# Antibody Fv variants against a Microbacterium multi-ubiquitin domain-containing protein

The target was a multi-ubiquitin domain-containing protein from Microbacterium.

Target sequence: MSSTITEKVKNRVVSVTVNRKPVDLPDKHVTGRVIKESAIAQGVAIGLDFQLSEKKGAKFHPVADTDTITVQNGDEFRAVTGEDNS

Starting Fv, with heavy (HC) and light (LC) chains each numbered sequentially: VH: QVQLVESGGGLVKPGGSLRLSCAASGFGDDGLLMTWIRQAPGQGLEWVSYILSSVDLIYYADSVKGRFTISRDNAKNSLFLQMNSLRVEDTAVYYCARLDIANFKEVWGQGTTVTVSS VL: DIQMTQSPSSLSASVGDRVTITCRASQSGDMPVNWYQQKPGKAPKLLIYANNRLASGVPSRFSGSGSGTDFTLTISSLQPEDFATYYCQQNGNPRYTTFGQGTRLEIK

Predicted complex (target, then binder):
């Protein structure tokens, strides 16, 4: 007779940066909105209305709130207002 | 008008369990950071656990890790804290708090008292 | 672990005074600090987040400053309703957050 052990589901944590600060994400598949929410929850001084972009190579590419993207450890993001204009 | 109401506190012996509830009213379903914070009698604030509601990103203080479990029911806009293996040091008023991330407004409940005593 | 140490533990001041409360982190870092106000018998209220940003609905007489290991909450002109205990909080690393031990402000 085999015994069954109930194991807690491990958090799948991916650590990225937003404005050069570390931010843990709950899954490798996340929306732009989730990235900004996670950053705010973890003390990055941004708002949900900031424009998010992801560094891919030498360029930053916009990530809309509703875009689902695949992230990995060390991925870099930038969130800026219109006041920063870049 | 946003309000949070905690319940489920009480007197329990060491090693016992309690389940705290936090019911929210008066606001919509936004991306939210929900948090449990406690305050022992005559002492300062101690963070216990948080959950980011949209994706269940969860963290615990080291002092409660493995004994406490945070969870929520999105349909009822409710937050829970299951507290097992309670110790005298867990005696405190337990607050739930909700951060409205969009406007940086944080709302706290009135607290519920947990007393762990033999 | 990062410990947050506030000073002073308590102080008395008069209406109209400028009041300064400090918080020191045990480690240097690029970690944001929040400030909370708690009146007797009430839940805490967020005043300042991310070192120096004023929370919604908080009067402009409150301000925050600091970097590295030293952080300050300032009340520029103390009002009768500012009698409370004040807490700093390291709102930092995604795996934990800690509060300072509190500063009790008494109004004469």
């Amino acid at each position: 007779m085999s015994s069954t052990i109930t194991e807690k589901v491990k958090n799948r944590v991916v650590s990225v940066t937003v404005n050069r600060k570390p931010v843990d994400l709950p899954d490798k598949h996340v929306t732009g909105r989730v990235i900004k929410e996670s950053a705010i929850a973890q003390g990055v001084a941004i708002g949900l209305d900031f424009q998010l972009s992801e560094k891919k190579g030498a360029k930053f590419h916009p990530v809309a709130d509703t875009d689902t993207i695949t992230v990995q450890n060390g991925d870099e993001f930038r969130a800026v207002t219109g006041e920063d204009n870049s | 008008q946003v309000q949070l109401v905690e319940s489920g506190g009480g007197l329990v012996k060491p090693g016992g369990s309690l389940r705290l509830s936090c019911a929210a009213s008066g606001f919509g379903d936004d991306g939210l950071l929900m948090t449990w914070i406690r305050q022992a009698p005559g002492q300062g604030l101690e963070w216990v656990s948080y959950i980011l509601s949209s994706v269940d990103l969860i963290y615990y203080a080291d002092s409660v890790k493995g004994r406490f479990t945070i969870s929520r029911d999105n349909a009822k806009n409710s937050l829970f804290l299951q507290m097992n293996s309670l110790r005298v040091e867990d005696t405190a008023v337990y607050y739930c708090a909700r951060l409205d991330i969009a406007n940086f407004k944080e709302v706290w409940g009135q607290g519920t008292t947990v007393t762990v005593s033999s | 672990d990062i410990q947050m140490t506030q000073s002073p533990s308590s102080l008395s001041a008069s209406v109209g005074d400028r009041v300064t409360i400090t918080c020191r982190a045990s480690q240097s870092g690029d970690m944001p600090v929040n400030w909370y106000q708690q009146k007797p018998g009430k839940a805490p209220k967020l005043l300042i987040y991310a070192n120096n940003r004023l929370a919604s609905g908080v009067p402009s007489r409150f301000s925050g400053s600091g970097s590295g290991t030293d952080f300050t909450l300032t009340i520029s002109s103390l009002q009768p309703e500012d009698f409370a205990t004040y807490y700093c909080q390291q709102n930092g690393n995604p795996r934990y957050t800690t509060f300072g031990q509190g500063t009790r402000l008494e109004i004469k």

All structures and binding outcomes were predicted by computation, and none was measured.

## 1. HC G31S and LC D30S

Together, HC G31S and LC D30S were a predicted gain for binding. The starting Fv could not be placed reliably on the target, whereas here HC S31 hydrogen-bonded to target E37, and LC S30 made a backbone hydrogen bond with target K21. Either swap could have been responsible, and both entered the baseline.

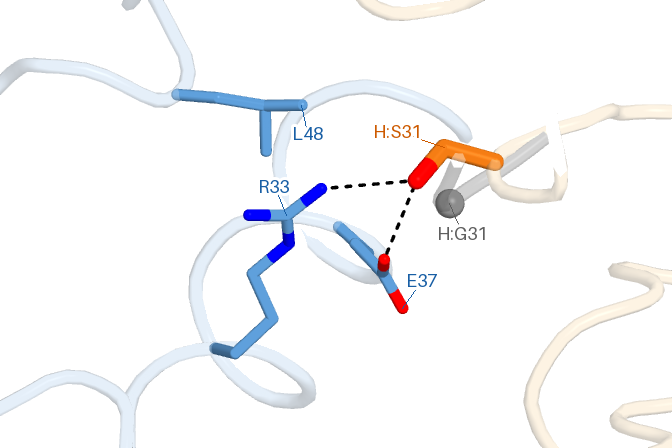
HC G31S is shown with target R33, E37 and L48, with the old side chain gray, the new one orange and target residues blue. Here and below, any dashes link polar atoms that lie close in one sampled model; some don't hold up in repeat predictions, and the text doesn't count them.

## 2. HC L32Y and LC T97W

In the variant with HC L32Y and LC T97W, the binder's predicted hold was stronger. Neither position touched the target consistently, before or after, but HC I101 in CDR-H3 now rested against target E37. The larger aromatic side chains may have acted indirectly by adjusting the loops. Both were kept.

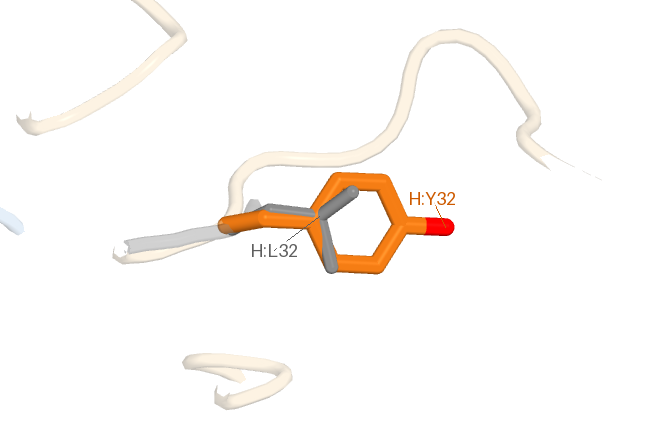
HC L32Y is shown, with no target residue near enough to draw.

## 3. HC Y50W

When HC Y50W was modeled, the complex was stabilized. Tyrosine at this CDR-H2 position had only grazed target A41 and Q42, whereas tryptophan packed against both. The broader indole probably filled the space better, outweighing the loss of HC L52 and I101 contacts with target E37. The swap joined the baseline.

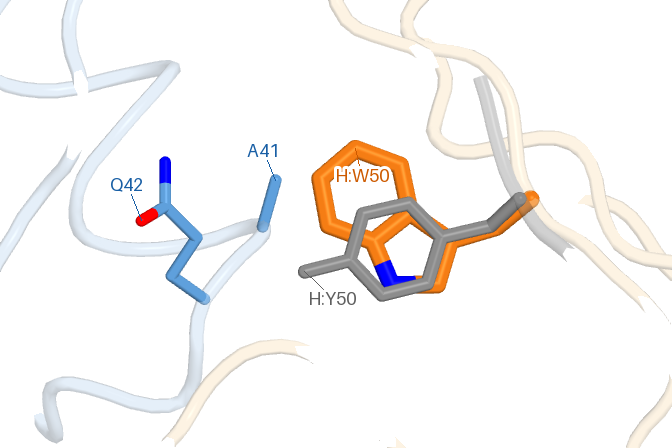
HC Y50W is shown beside target A41 and Q42.

## 4. HC S31E

For HC S31E, predicted binding deteriorated relative to the baseline. This CDR-H1 serine had hydrogen-bonded to target R33 and E37. Glutamate lost those bonds and put a negative charge near E37, a likely repulsion that new packing by HC L52 and I101 did not offset. Serine was retained.

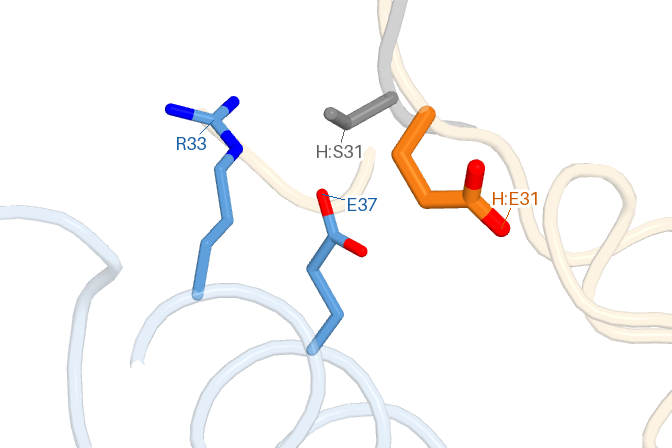
HC S31E is shown beside target R33 and E37.

## 5. HC W50Y and LC P32A

The pairing of HC W50Y and LC P32A was a large predicted loss and was discarded. The Fv shifted, and tyrosine merely brushed target Q42, while alanine in CDR-L1 preserved proline's contact with target G43. Variant 3 suggested that removing tryptophan contributed, although losing proline's rigidity may have added to the cost.

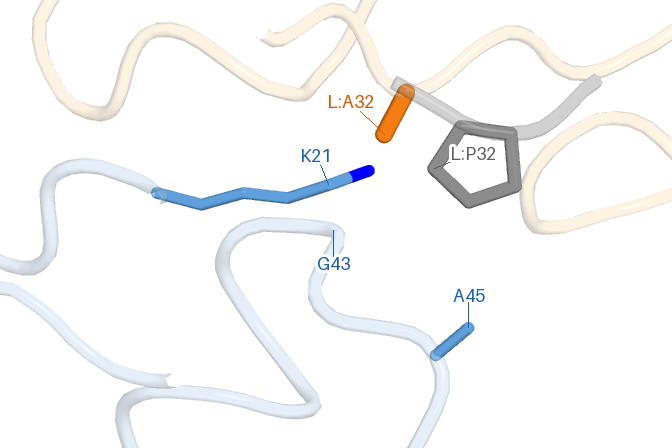
LC P32A is shown with target K21, G43 and A45.

## 6. HC D56S

In the HC D56S variant, the computed hold on the target was essentially unchanged. Aspartate in CDR-H2 had skimmed target P26; serine hydrogen-bonded to target E7 as the Fv repositioned. HC I58, HC I101 and LC N91 also gained contacts, with no evident net benefit. The swap was not adopted.

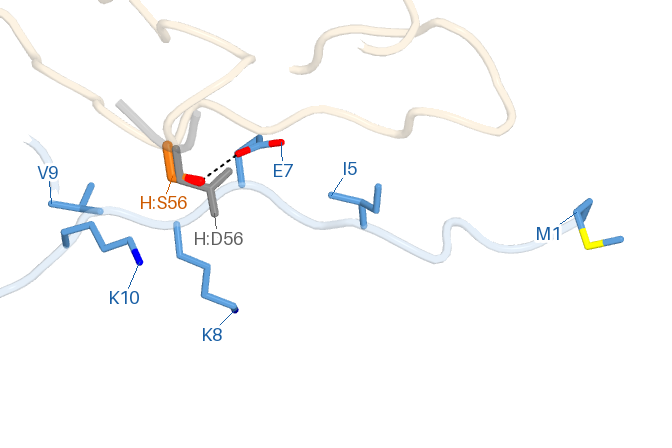
HC D56S is shown with target M1, I5, E7, K8, V9 and K10.

## 7. HC W50M/V55L

When HC W50M/V55L was modeled, the complex was greatly destabilized. In the baseline, HC W50 lay against target A41 and Q42, and HC V55 against target P26 and V34. The variant gave no reliable binding geometry, so contacts could not show whether the flexible methionine or the longer leucine mattered more. Neither was kept.

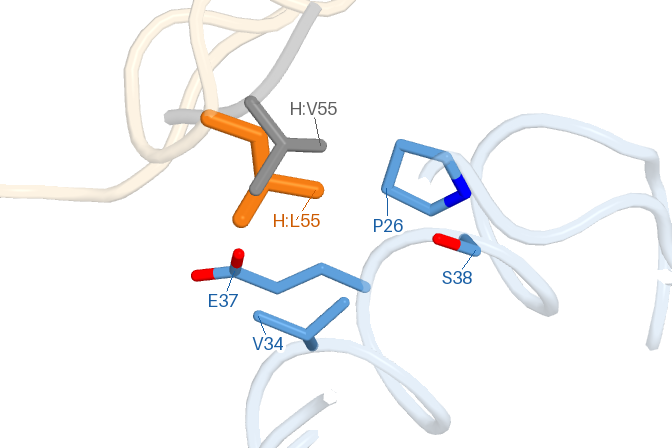
HC V55L is shown with target P26, V34, E37 and S38.

## 8. LC P32F

With LC P32F, predicted binding fell below the baseline. Phenylalanine kept proline's contact with target G43 and also reached target K21 and V44, so lost packing did not explain the decline. Proline, which may have helped shape CDR-L1, was retained.

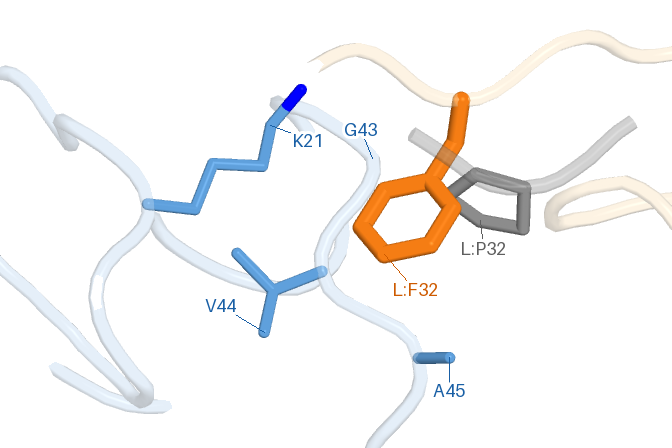
LC P32F is shown with target K21, G43, V44 and A45.

## 9. HC I58L

HC I58L amounted to a predicted gain for binding. Isoleucine at this CDR-H2 position had no persistent partner, whereas leucine met target V9, and HC I101 regained target E37. Moving the side-chain branch outward plausibly improved the hydrophobic fit without adding volume. This variant became the baseline.

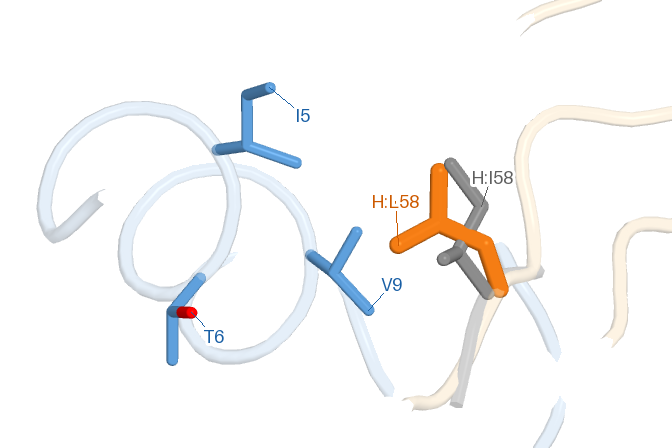
HC I58L is shown beside target I5, T6 and V9.

## 10. HC L52I and LC S30F

In the variant with HC L52I and LC S30F, the predicted hold was far weaker. Isoleucine preserved the contact with target A41. Phenylalanine spread over target K21, P22, G43 and V44, where serine had only grazed K21. The Fv moved, separating HC Y59 from target D24 and LC M31 from target K21 and G43. The ring may have displaced the neighboring methionine, although neither swap was tested alone. Both were dropped.

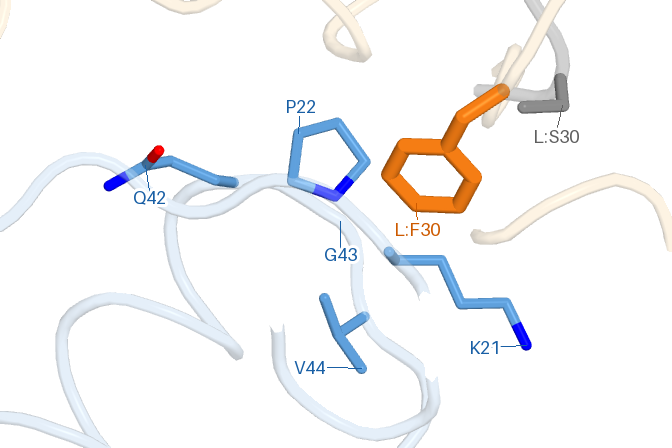
LC S30F is shown with target K21, P22, Q42, G43 and V44, with the old binder superimposed on the new pose.

## 11. HC V55P/A102M

Modeling HC V55P/A102M gave a markedly less stable complex. Proline still met target P26 and V34, and methionine in CDR-H3 engaged target L48 more fully than alanine had. However, HC S54 lost its hydrogen bond to target E37, possibly because the adjacent proline constrained CDR-H2. The effects of the swaps could not be separated, and the baseline stood.

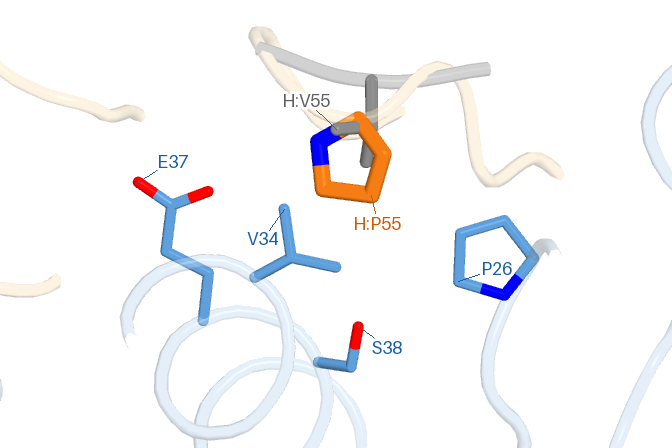
HC V55P is shown with target P26, V34, E37 and S38.

## 12. HC W50H

For HC W50H, predicted binding deteriorated sharply. Tryptophan had rested on target Q42, but histidine made no lasting target contact. The Fv shifted, and HC L52 replaced HC I101 against target E37. The smaller, more polar ring apparently could not fill the indole's place, and tryptophan stayed.

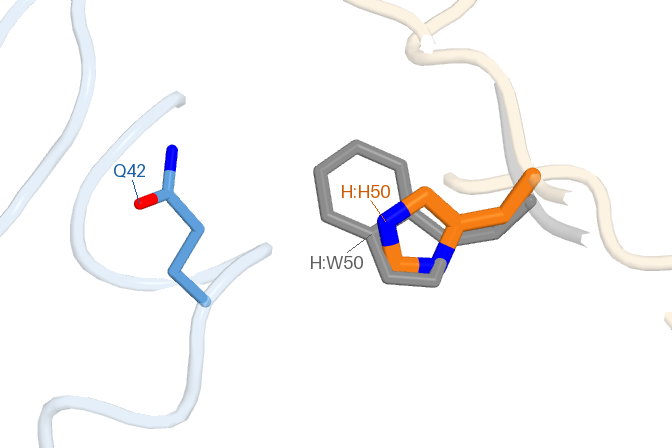
HC W50H is shown beside target Q42.

## 13. LC N93D

LC N93D was predicted to be roughly neutral for binding. Although the Fv moved, neither asparagine nor aspartate at this CDR-L3 position engaged the target consistently, which probably left the added charge with little influence. The swap was not carried forward.

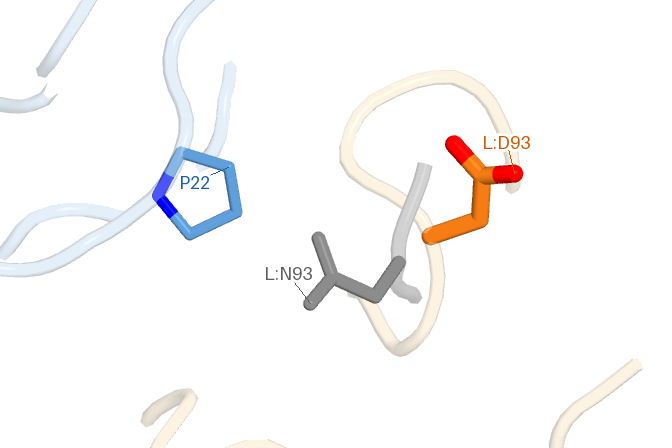
LC N93D is shown with target P22.

## 14. HC W50P/L57H

In the HC W50P/L57H variant, the computed hold was much weaker. HC W50 had contacted target Q42, and HC L57 target P26, but no dependable complex emerged after the swaps. Losing the indole, restricting the backbone with proline and putting a polar ring at a hydrophobic contact were all possible causes. The baseline was kept.

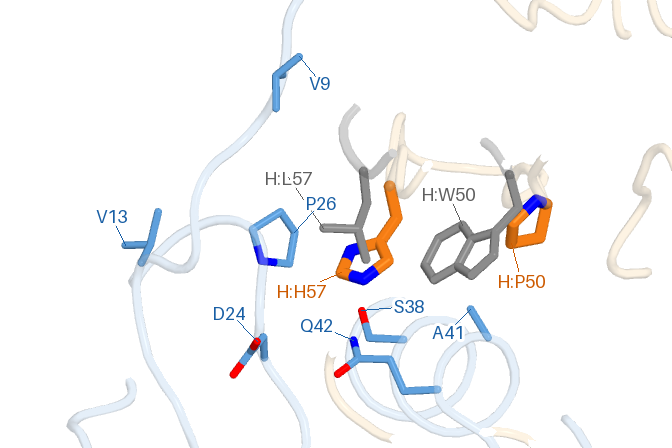
HC W50P/L57H is shown with target V9, V13, D24, P26, S38, A41 and Q42.

## 15. HC F104H

When HC F104H was modeled, the complex was stabilized, and the swap entered the baseline. Phenylalanine in CDR-H3 had packed against target I40, which histidine touched only lightly, and HC L52 lost its contact with target A41. These contact changes did not explain the improvement.

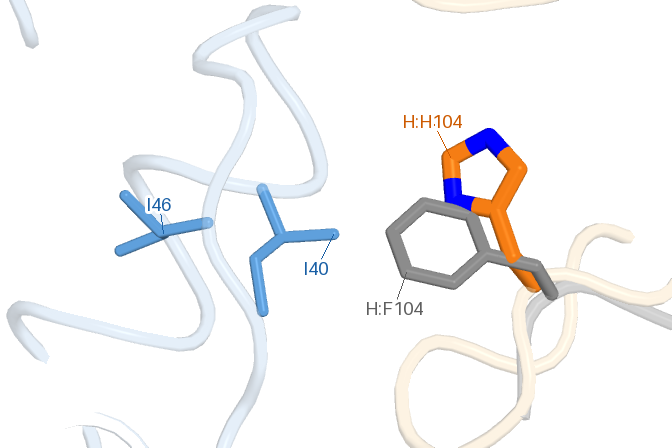
HC F104H is shown beside target I40 and I46.

## 16. LC N52S

With LC N52S, predicted binding stayed near the baseline. Neither small polar side chain at this CDR-L2 position had a regular partner on the target, consistent with the lack of effect. Asparagine was retained.

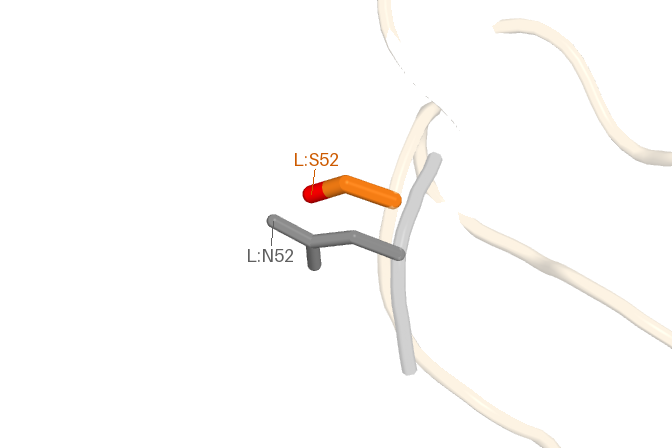
LC N52S is shown, with no target residue near enough to draw.

## Final design and what the predictions favored

The best design was variant 15, carrying HC G31S/L32Y/Y50W/I58L/F104H and LC D30S/T97W. Its predicted binding was far better than that of the starting Fv, and its interface was modeled with confidence.

Final sequence: VH: QVQLVESGGGLVKPGGSLRLSCAASGFGDDSYLMTWIRQAPGQGLEWVSWILSSVDLLYYADSVKGRFTISRDNAKNSLFLQMNSLRVEDTAVYYCARLDIANHKEVWGQGTTVTVSS VL: DIQMTQSPSSLSASVGDRVTITCRASQSGSMPVNWYQQKPGKAPKLLIYANNRLASGVPSRFSGSGSGTDFTLTISSLQPEDFATYYCQQNGNPRYWTFGQGTRLEIK

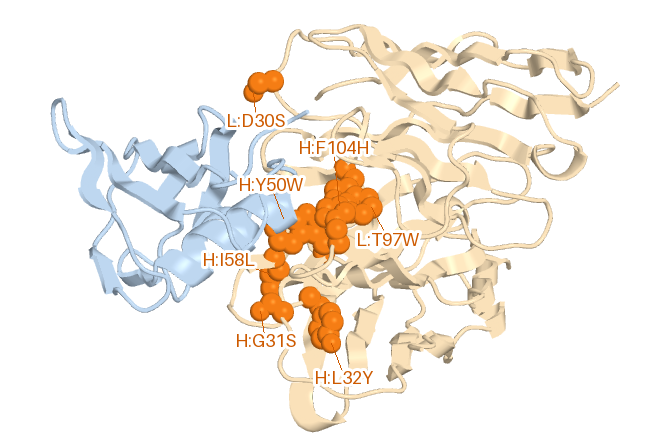
The whole final complex is shown with the target pale blue, the binder pale orange and side chains that differ from the start as orange spheres.

The predictions favored a large aromatic side chain at HC 50, against target Q42, where tryptophan outperformed tyrosine and histidine in single swaps. Aliphatic side chains supplied further packing: HC L33 on target A41, HC V55 on target P26 and V34, HC L57 on target D24 and P26, and HC I101 on target E37, I40 and L48.

The target's acidic residues were matched by hydroxyl groups or positive charge. HC S31 and S54 hydrogen-bonded to target E37, while target D24 accepted a hydrogen bond from HC Y59 and formed a salt bridge with LC R95. LC R95 also hydrogen-bonded to target Q42, whose backbone engaged LC N91. Across target K21, P22 and G43, the models favored retaining the small S30, flexible M31 and rigid P32 of the LC.

The predictions argued against negative charge at HC 31, smaller residues at HC 50 and phenylalanine at LC 32. Phenylalanine at LC 30 and proline at HC 55 were also suspect, though tested only in pairs. Extra contacts alone did not ensure better predicted binding, particularly when existing hydrogen bonds or packing were lost in exchange.